# Fitting a nanobody to a bacterial DUF721 protein

A phenylalanine on one of the target's helices is the landmark of this site, with several side chains of the starting nanobody (VHH) gathered around its ring. The target is a bacterial DUF721 domain-containing protein. Every structure and binding outcome here comes from computation, and nothing has been measured.

Target sequence: MQNTFQKQTDLNPVMEELAHSALGKIIQKARWLMTINRALQNILPAAFAPYCHVMNVDQSILIVGVSNAAIATRIKFISADLIRELHKQTEFVRIQTIHCKVCAKSVRY

Starting nanobody: EVQLVESGGRLVRTGGSLRLSCAASGDISRIFLMGWFRQAPGKEREVVAEITSSRSRTWHADFVKGRFTISRDNAKNTVYLQMNSLKPEDTAVYYCAAEAITSSYTNERHWGQGTQVTVSS

Structure prediction before any mutation:
């Protein structure tokens, strides 16, 4: 009883903290990616915006998923200007490069 | 406020050449991208060519590569579209557009009034 009660008490607080910490990190990362995506969507030309989404940030590299290679070329074409505009907002000054990754999507009618 | 004024559209024969001009005025320091779009009757507006403000890098749609060339004169704040080897299917209203970023970090696209290009056989 003592060992079981001690084990239950110790495990419950540790498991709850671990679950919240792990979930908290996942949620925090997702919120950060949504924040960057919103900022990028706000500055992108309307012709490009629907075909681009932030996938990840790897240190200083912003990874942008794009619908096809033609959009990737156009994003690379303006990438320096996009980064300069992002840097006007202090929370994005650590983003130094944009890498595009072509992501196929199914379209259903 | 950004204002764009196109000029140079007219009737030309197949195989002819034409140069369009787009003069930008107003709060032009916020412009990072300018370009030409076109809209034929009954069709959707499509991008033809684009040029960046900071380094004058250019992009051209595949259907005009080798025939059309976008360029810029920074001293005049004017963007040009040199159109060579014109075909009847190039007949459209040509629009100048500018992408400018507001102080609230939002892209605003500005359009000119359009200039008609007609290519006859």
């Amino acid at each position: 009883m003592q060992n079981t009660f001690q084990k239950q008490t110790d495990l419950n607080p540790v498991m709850e903290e671990l679950a919240h910490s792990a979930l908290g990190k996942i949620i925090q990362k997702a919120r950060w990616l949504m924040t960057i995506n919103r900022a990028l969507q706000n500055i992108l030309p309307a012709a490009f915006a629907p075909y681009c989404h932030v996938m990840n940030v790897d240190q200083s590299i912003l990874i942008v998923g794009v619908s096809n290679a033609a959009i990737a070329t156009r994003i690379k074409f303006i990438s320096a200007d996009l980064i300069r505009e992002l840097h006007k907002q202090t929370e994005f000054v650590r983003i130094q490069t944009i890498h595009c990754k072509v992501c196929a999507k199914s379209v259903r009618y | 406020e950004v204002q764009l004024v196109e000029s140079g559209g007219r009737l030309v024969r197949t195989g002819g050449s034409l140069r369009l001009s787009c003069a930008a005025s107003g709060d032009i320091s916020r412009i990072f991208l300018m370009g030409w779009f076109r809209q034929a009757p009954g069709k959707e507006r499509e991008v033809v060519a684009e040029i960046t403000s900071s380094r004058s890098r250019t992009w051209h749609a595949d259907f005009v590569k080798g025939r059309f060339t976008i360029s810029r004169d920074n001293a005049k704040n004017t963007v040009y579209l040199q159109m060579n080897s014109l075909k009847p299917e190039d007949t459209a209203v040509y629009y100048c557009a500018a992408e400018a970023i507001t102080s609230s970090y939002t892209n605003e696209r500005h359009w000119g009034q359009g200039t008609q290009v007609t290519v006859s056989s």

Numbering runs sequentially along each chain and follows no antibody scheme. The landmark is target F77, which meets binder L33 in CDR1 and E50, T52, R57 and W59 in CDR2. The binder's CDR3 reaches two other stretches of the target, N42 to P45 and E85 to Q89. Each variant is made from the best design so far and compared with it.

## N107S

Binder N107, in CDR3, lies against target I43 and L44, hydrogen-bonds to the I43 backbone and pairs its own backbone with that of N42. Does shortening it to serine raise binding?

It doesn't; it lowers predicted binding, and N107 stays. The variant cannot be placed reliably on the target. Serine may be too short to reproduce asparagine's packing.

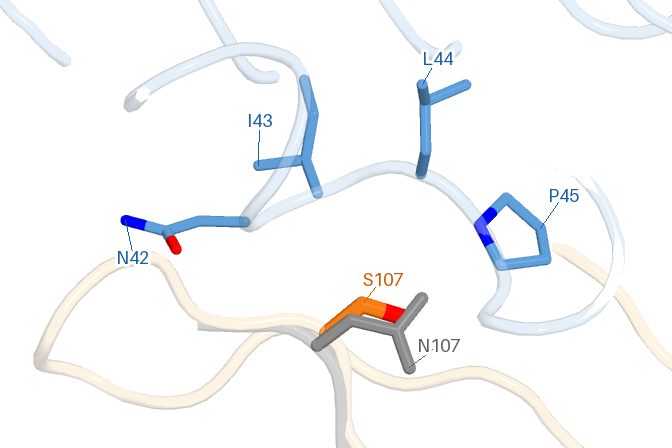
N107S beside target N42, I43, L44 and P45, with the old side chain gray, the new one orange and target residues blue. Here and below, any dashes link polar atoms that lie close in one sampled model; some don't hold up in repeat predictions, and the text doesn't count them.

## E99Y

Binder E99, in CDR3, rests on P45 in a target loop. What does tyrosine here do to binding?

It greatly weakens predicted binding, so E99 is retained. No trustworthy arrangement of the complex emerges, perhaps because the ring needs more room than the loop allows.

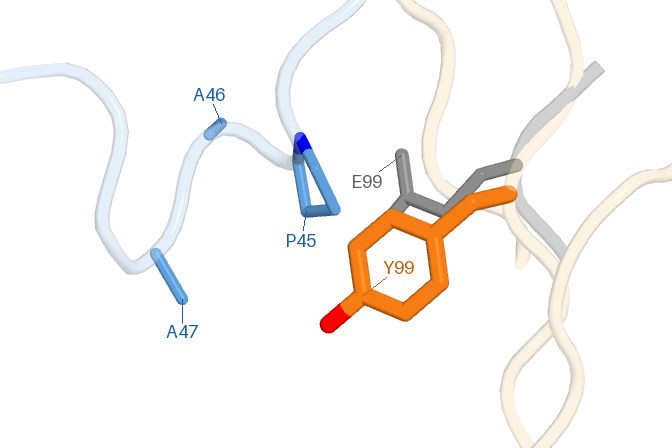
E99Y with target P45, A46 and A47.

## W59E

In CDR2, binder W59 covers target R74 and F77. What happens to binding when the binder carries glutamate instead?

Binding is predicted to deteriorate, and the mutation is dropped. Its contacts are uncertain, but any attraction to R74 apparently fails to replace tryptophan's broad packing surface.

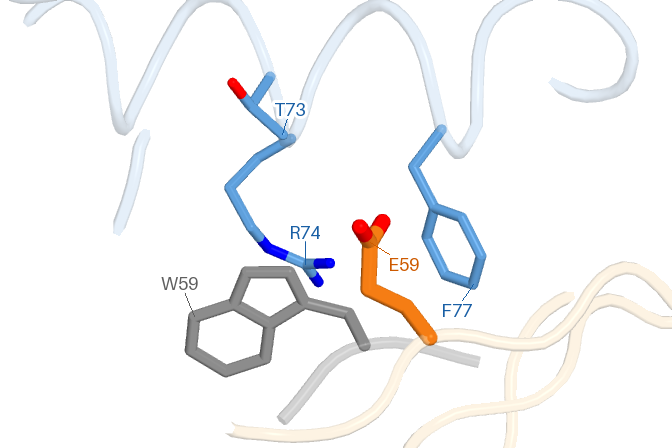
W59E with target T73, R74 and F77.

## I101W

Binder I101, in CDR3, touches target I43 and E85. Does enlarging it to tryptophan raise binding?

It does in the prediction, and this variant becomes the best design so far. W101 keeps both contacts, reaches target D81 and L82, and hydrogen-bonds to the I43 backbone. The indole probably helps by filling more space while offering a hydrogen-bond donor. Elsewhere in the binder, T106 gains contact with target N42, while R57 loses its salt bridge to D81 and N107 its hydrogen bond to I43.

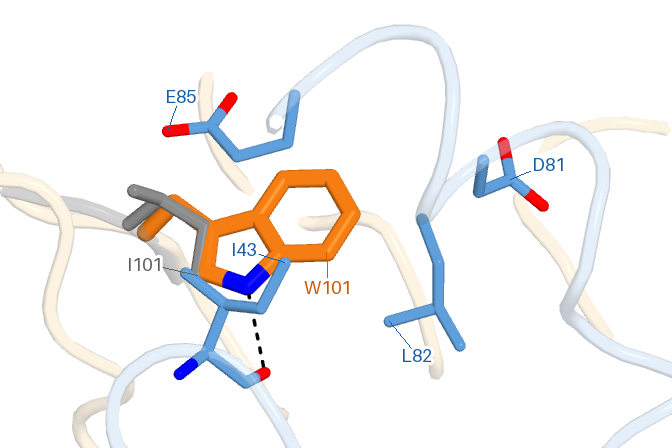
I101W with target I43, D81, L82 and E85.

## Y105E

Binder Y105, in CDR3, lies along target K88 and Q89. What does a change to glutamate do to binding?

It weakens modelled binding, so Y105 stays. E105 still touches K88 but loses Q89 and sits near target E85. Lost packing and repulsion between the acids probably outweigh any attraction to the lysine.

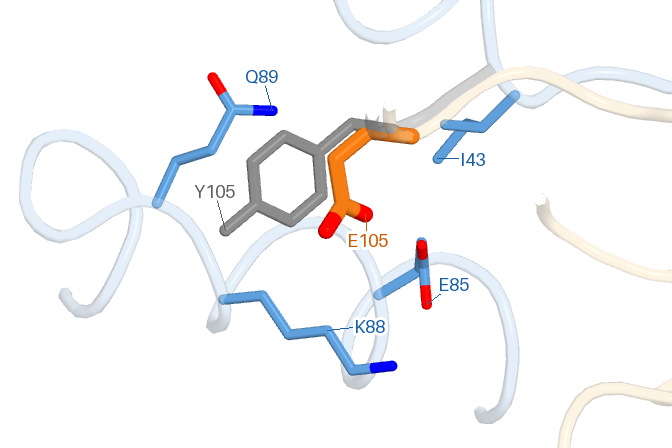
Y105E with target I43, E85, K88 and Q89.

## E50M and I51V

In CDR2, binder E50 forms a salt bridge with target R74 and leans on F77, which binder I51 only grazes. What happens to binding with methionine at 50 and valine at 51?

Binding is expected to deteriorate, and neither mutation is kept. M50 contacts target F48 and F77 but cannot form the salt bridge, while V51 remains peripheral. The lost charge pair is a plausible cause, although the two mutations are not separated.

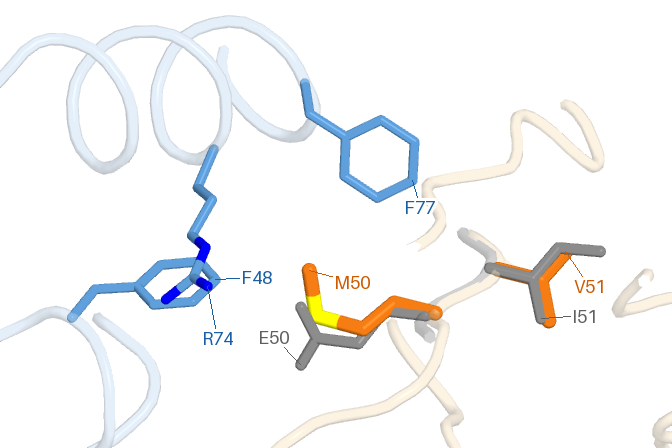
E50M and I51V with target F48, R74 and F77.

## E50F

Phenylalanine now replaces binder E50, the partner of target R74 and F77. Does an aromatic ring here raise binding?

It doesn't; predicted binding falls sharply, and E50 remains. The model finds no convincing placement. Phenylalanine cannot balance the arginine's charge, and its bulk may add to the cost.

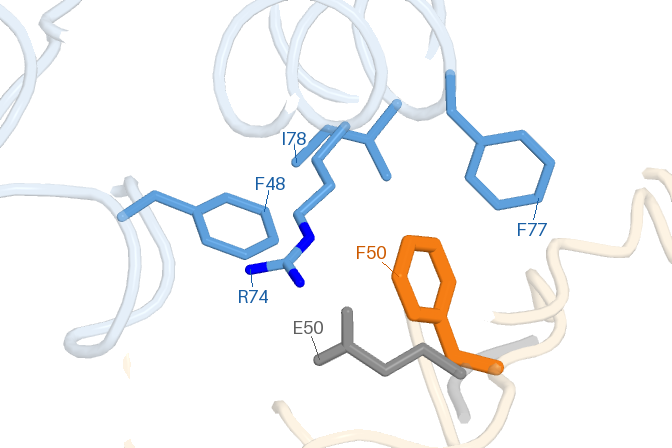
E50F with target F48, R74, F77 and I78.

## F32Y

Binder F32, in CDR1, sits against target P45. What does adding a hydroxyl, to make tyrosine, do to binding?

It strengthens predicted binding, and Y32 joins W101 in the best design so far. The ring now packs against target I78 and D81 instead of P45. Tyrosine may suit this partly polar patch better, though no new hydrogen bond appears.

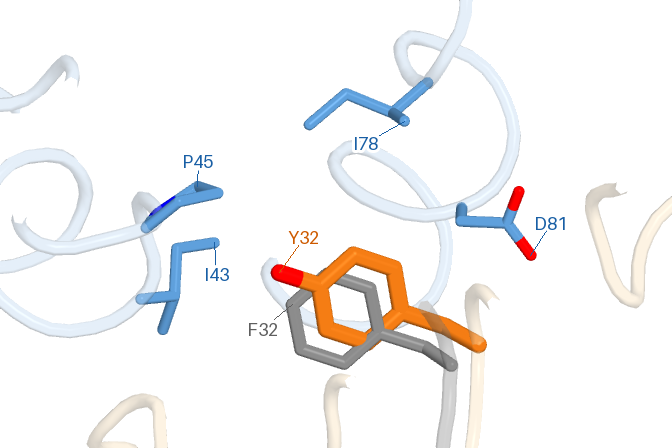
F32Y with target I43, P45, I78 and D81.

## Y32F and Y105R

Binder Y32 contacts target I78 and D81, while binder Y105 contacts K88 and Q89. What happens to binding when the first reverts to phenylalanine and the second becomes arginine?

Computed binding deteriorates, so both tyrosines stay. F32 touches target P45 and D81, and R105 keeps only Q89. Undoing F32Y could explain the decline, which leaves arginine's own effect unclear.

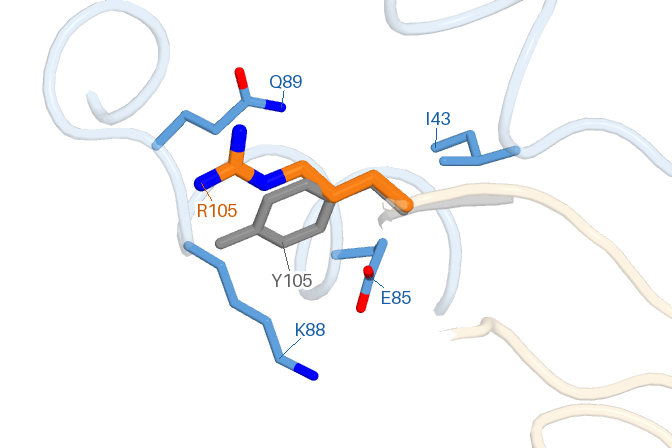
Y105R with target I43, E85, K88 and Q89.

## T106L

Binder T106, in CDR3, rests against target N42. Does leucine here raise binding?

It doesn't; it lowers predicted binding and is discarded. L106 merely brushes target A46. Binder S54 gains packing with target A80 and D81, but binder L33 loses I78, Y105 loses Q89, and W101 loses its hydrogen bond to I43. The larger side chain seems to disturb the fit well beyond its own position.

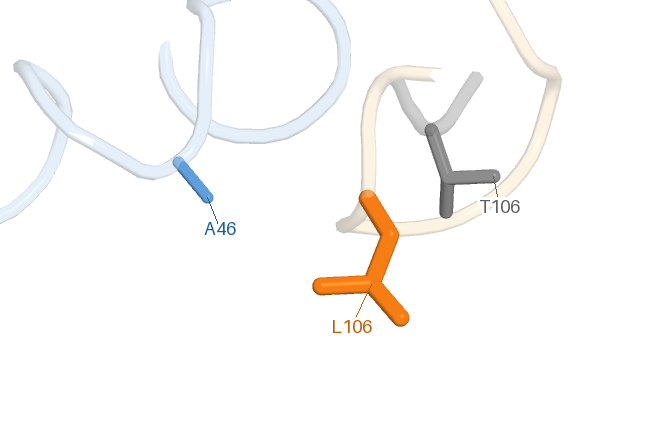
T106L near target A46, with the old binder laid onto the new pose.

## W101I

Binder W101 spans target I43, D81, L82 and E85 and hydrogen-bonds to the I43 backbone. What does restoring isoleucine do to binding, now that binder Y32 is present?

It greatly weakens modelled binding, so W101 stays. I101 reaches only I43 and E85. Binder Y32 picks up a hydrogen bond to the I43 backbone without rescuing the variant, which suggests that tryptophan's wide packing surface matters too.

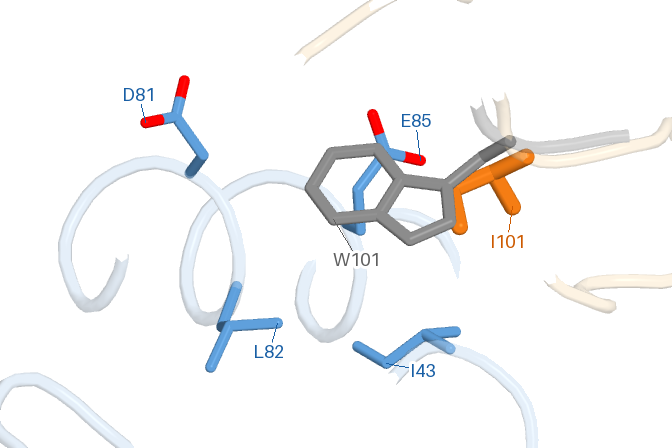
W101I with target I43, D81, L82 and E85.

## E50V

Binder E50 still pairs with target R74 and touches F77. What happens to binding when it becomes a compact valine?

Binding is predicted to deteriorate severely, with no dependable binding geometry, and E50 is kept. Flexible, aromatic and small nonpolar replacements all appear in poorer variants, pointing to the missing charge as their shared problem.

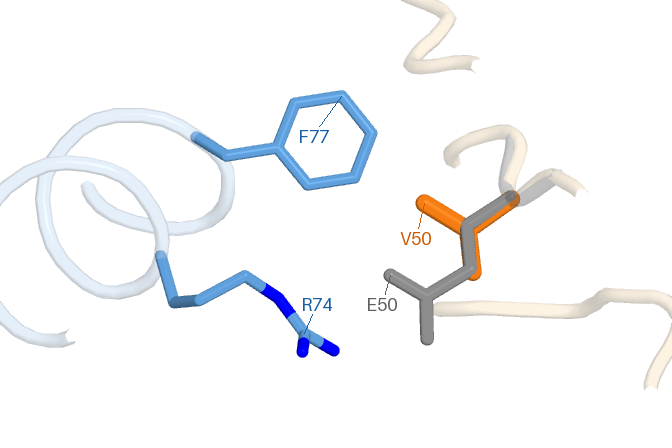
E50V near target R74 and F77, with the variant laid onto the earlier design's pose.

## T58W

Binder T58, in CDR2, makes only glancing contact with target F77. Does tryptophan here raise binding?

It doesn't; predicted binding drops steeply, and T58 stays. W58 still hardly meets F77, and the nanobody shifts. Binder E99 gains a salt bridge to target R74, but binder R109 also approaches that positive charge. Binder Y32 loses target D81, L33 loses I78, and R57 loses its hydrogen bond to the F77 backbone. The added bulk apparently displaces useful contacts.

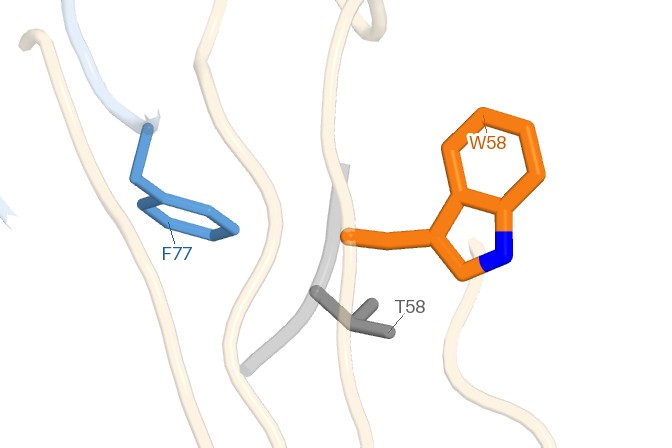
T58W with target F77.

## W101Y and Y105R

Binder W101 contacts target I43, D81, L82 and E85, and binder Y105 covers K88 and Q89. What does combining tyrosine at 101 with arginine at 105 do to binding?

It weakens predicted binding by a wide margin, and both mutations are dropped. The complex is too uncertain to assign contacts. Tyrosine may not match the indole's shape or hydrogen-bond geometry, but neither mutation is tested alone.

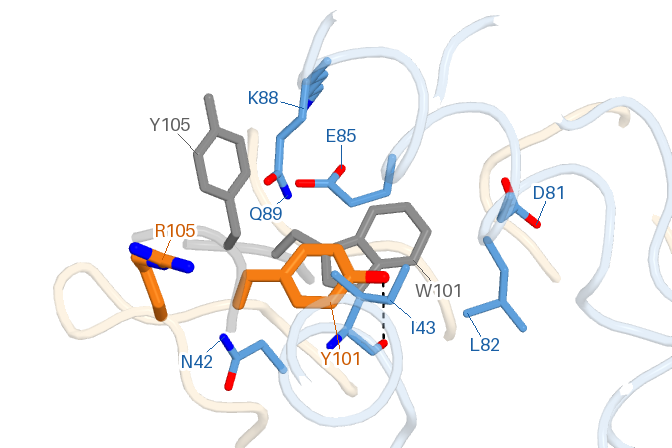
W101Y and Y105R with target N42, I43, D81, L82, E85, K88 and Q89.

## S54R and R57N

In CDR2, binder S54 hydrogen-bonds to target D81 and R84. Binder R57 lies on target F77 and hydrogen-bonds to the backbone of K76 and F77. What happens to binding with arginine at 54 and asparagine at 57?

Binding is predicted to improve, and both mutations enter the best design so far. R54 packs against target R84 despite their like charges, N57 keeps contact with F77, and the old hydrogen bonds disappear. These contacts do not explain the gain, and neither mutation can be credited separately.

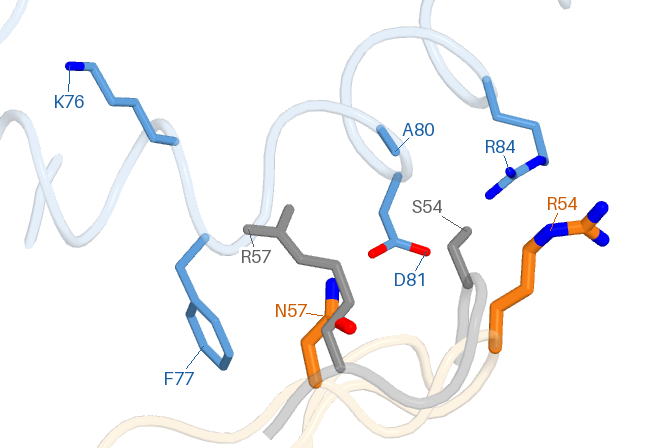
S54R and R57N with target K76, F77, A80, D81 and R84.

## T102I

Binder T102, in CDR3, just skims target E85. Does isoleucine here raise binding?

It doesn't; computed binding is much lower, and T102 is retained. The variant has no reliable placement. So slight a contact cannot explain the loss, though threonine may help shape the loop next to binder W101.

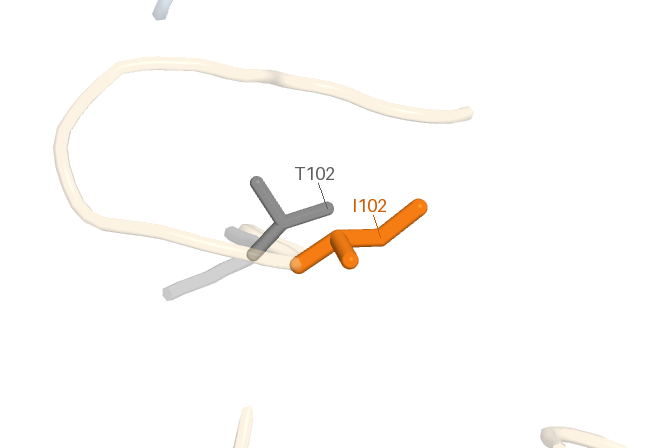
T102I, with no target residue close enough to be drawn.

## R54W and N107S

Binder R54 lies against target R84. Binder N107 touches target I43 and L44 and shares a backbone hydrogen bond with N42. What do tryptophan at 54 and serine at 107 do to binding?

They greatly weaken predicted binding, and neither is kept. W54 contacts target A80 and R84 and makes a backbone hydrogen bond with D81. S107 retains only the N42 bond, while binder W59 loses target R74 and binder E99 loses P45. N107S is unfavorable alone in the starting design and probably contributes, but the share due to R54W is unknown.

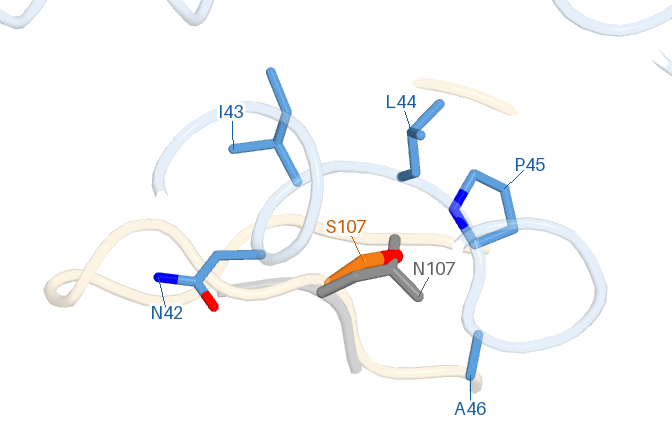
N107S with target N42, I43, L44, P45 and A46.

## Y105E alongside Y32, R54 and N57

Binder Y105 still covers target K88 and Q89. What happens to binding when it becomes glutamate, now that CDR1 and CDR2 have changed?

Predicted binding deteriorates again, and Y105 stays. As before, E105 keeps K88, loses Q89 and approaches target E85, suggesting a local mismatch that the other loops do not relieve.

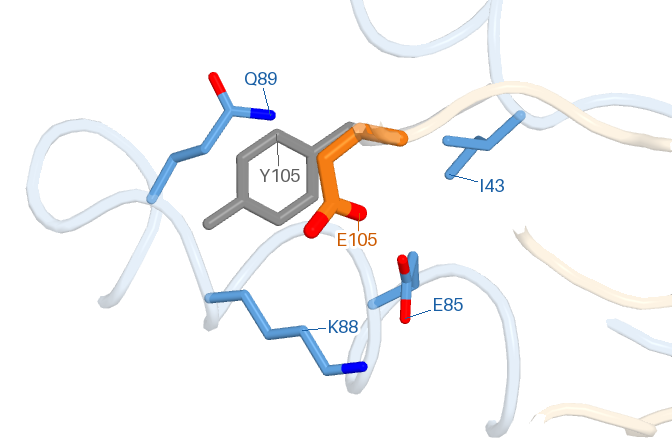
Y105E with target I43, E85, K88 and Q89.

## Y32K

In the best design so far, binder Y32 only lightly touches target I43, P45 and D81. Does lysine here raise binding?

It doesn't; modelled binding falls a long way, and Y32 is kept. No credible placement emerges. The ring may support the surrounding interface in a way that a flexible, charged chain cannot, even with an acid nearby.

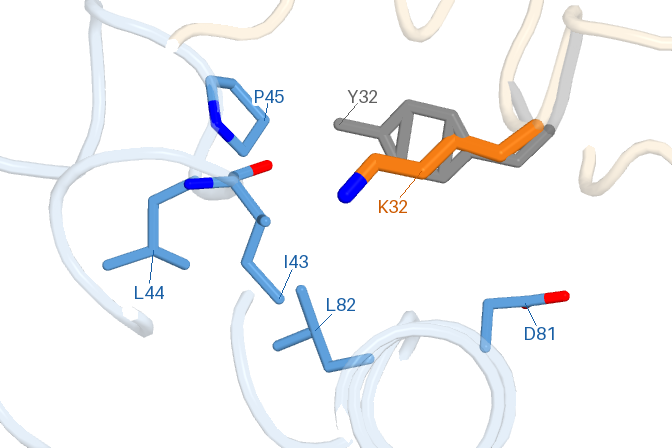
Y32K near target I43, L44, P45, D81 and L82, with the variant laid onto the earlier design's pose.

## What this target wants from a binder

The best design overall carries F32Y, S54R, R57N and I101W. Its predicted binding is far better than that of the start, and its interface is modelled with moderate confidence.

Final nanobody: EVQLVESGGRLVRTGGSLRLSCAASGDISRIYLMGWFRQAPGKEREVVAEITSRRSNTWHADFVKGRFTISRDNAKNTVYLQMNSLKPEDTAVYYCAAEAWTSSYTNERHWGQGTQVTVSS

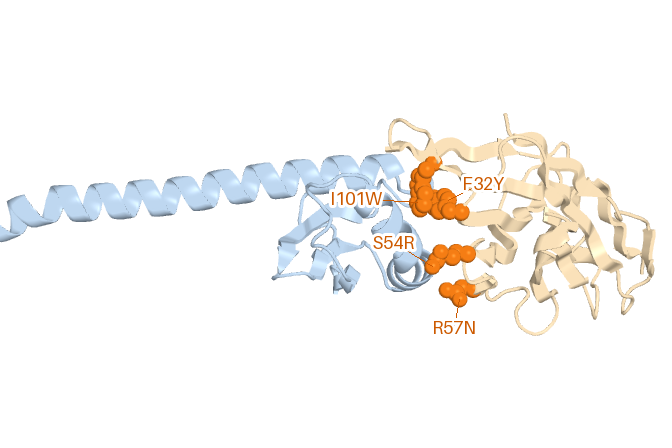
The whole final complex, with the target pale blue, the binder pale orange and side chains that differ from the start as orange spheres.

The predictions favor enclosing target F77, here with binder L33, E50, T52, N57 and W59. Within that cluster they prefer an acid at 50 to pair with target R74 and a broad aromatic side chain at 59. Binder R54 and N57 are favored as a pair, for reasons that remain unclear.

In CDR3, they favor tryptophan at 101, bridging target I43 and the helix bearing D81, L82 and E85. Tyrosine at 105 suits target K88 and Q89, while threonine at 106 and asparagine at 107 fit target N42 to L44. In CDR1, tyrosine is preferred at 32 even though its final contacts are light.

The predictions argue against nonpolar replacements for binder E50, glutamate at 59 or 105, lysine at 32 and serine at 107. They also disfavor the bulkier, more hydrophobic side chains tried at 58, 99, 102 and 106. A binder position that scarcely touches the target is not necessarily free to change.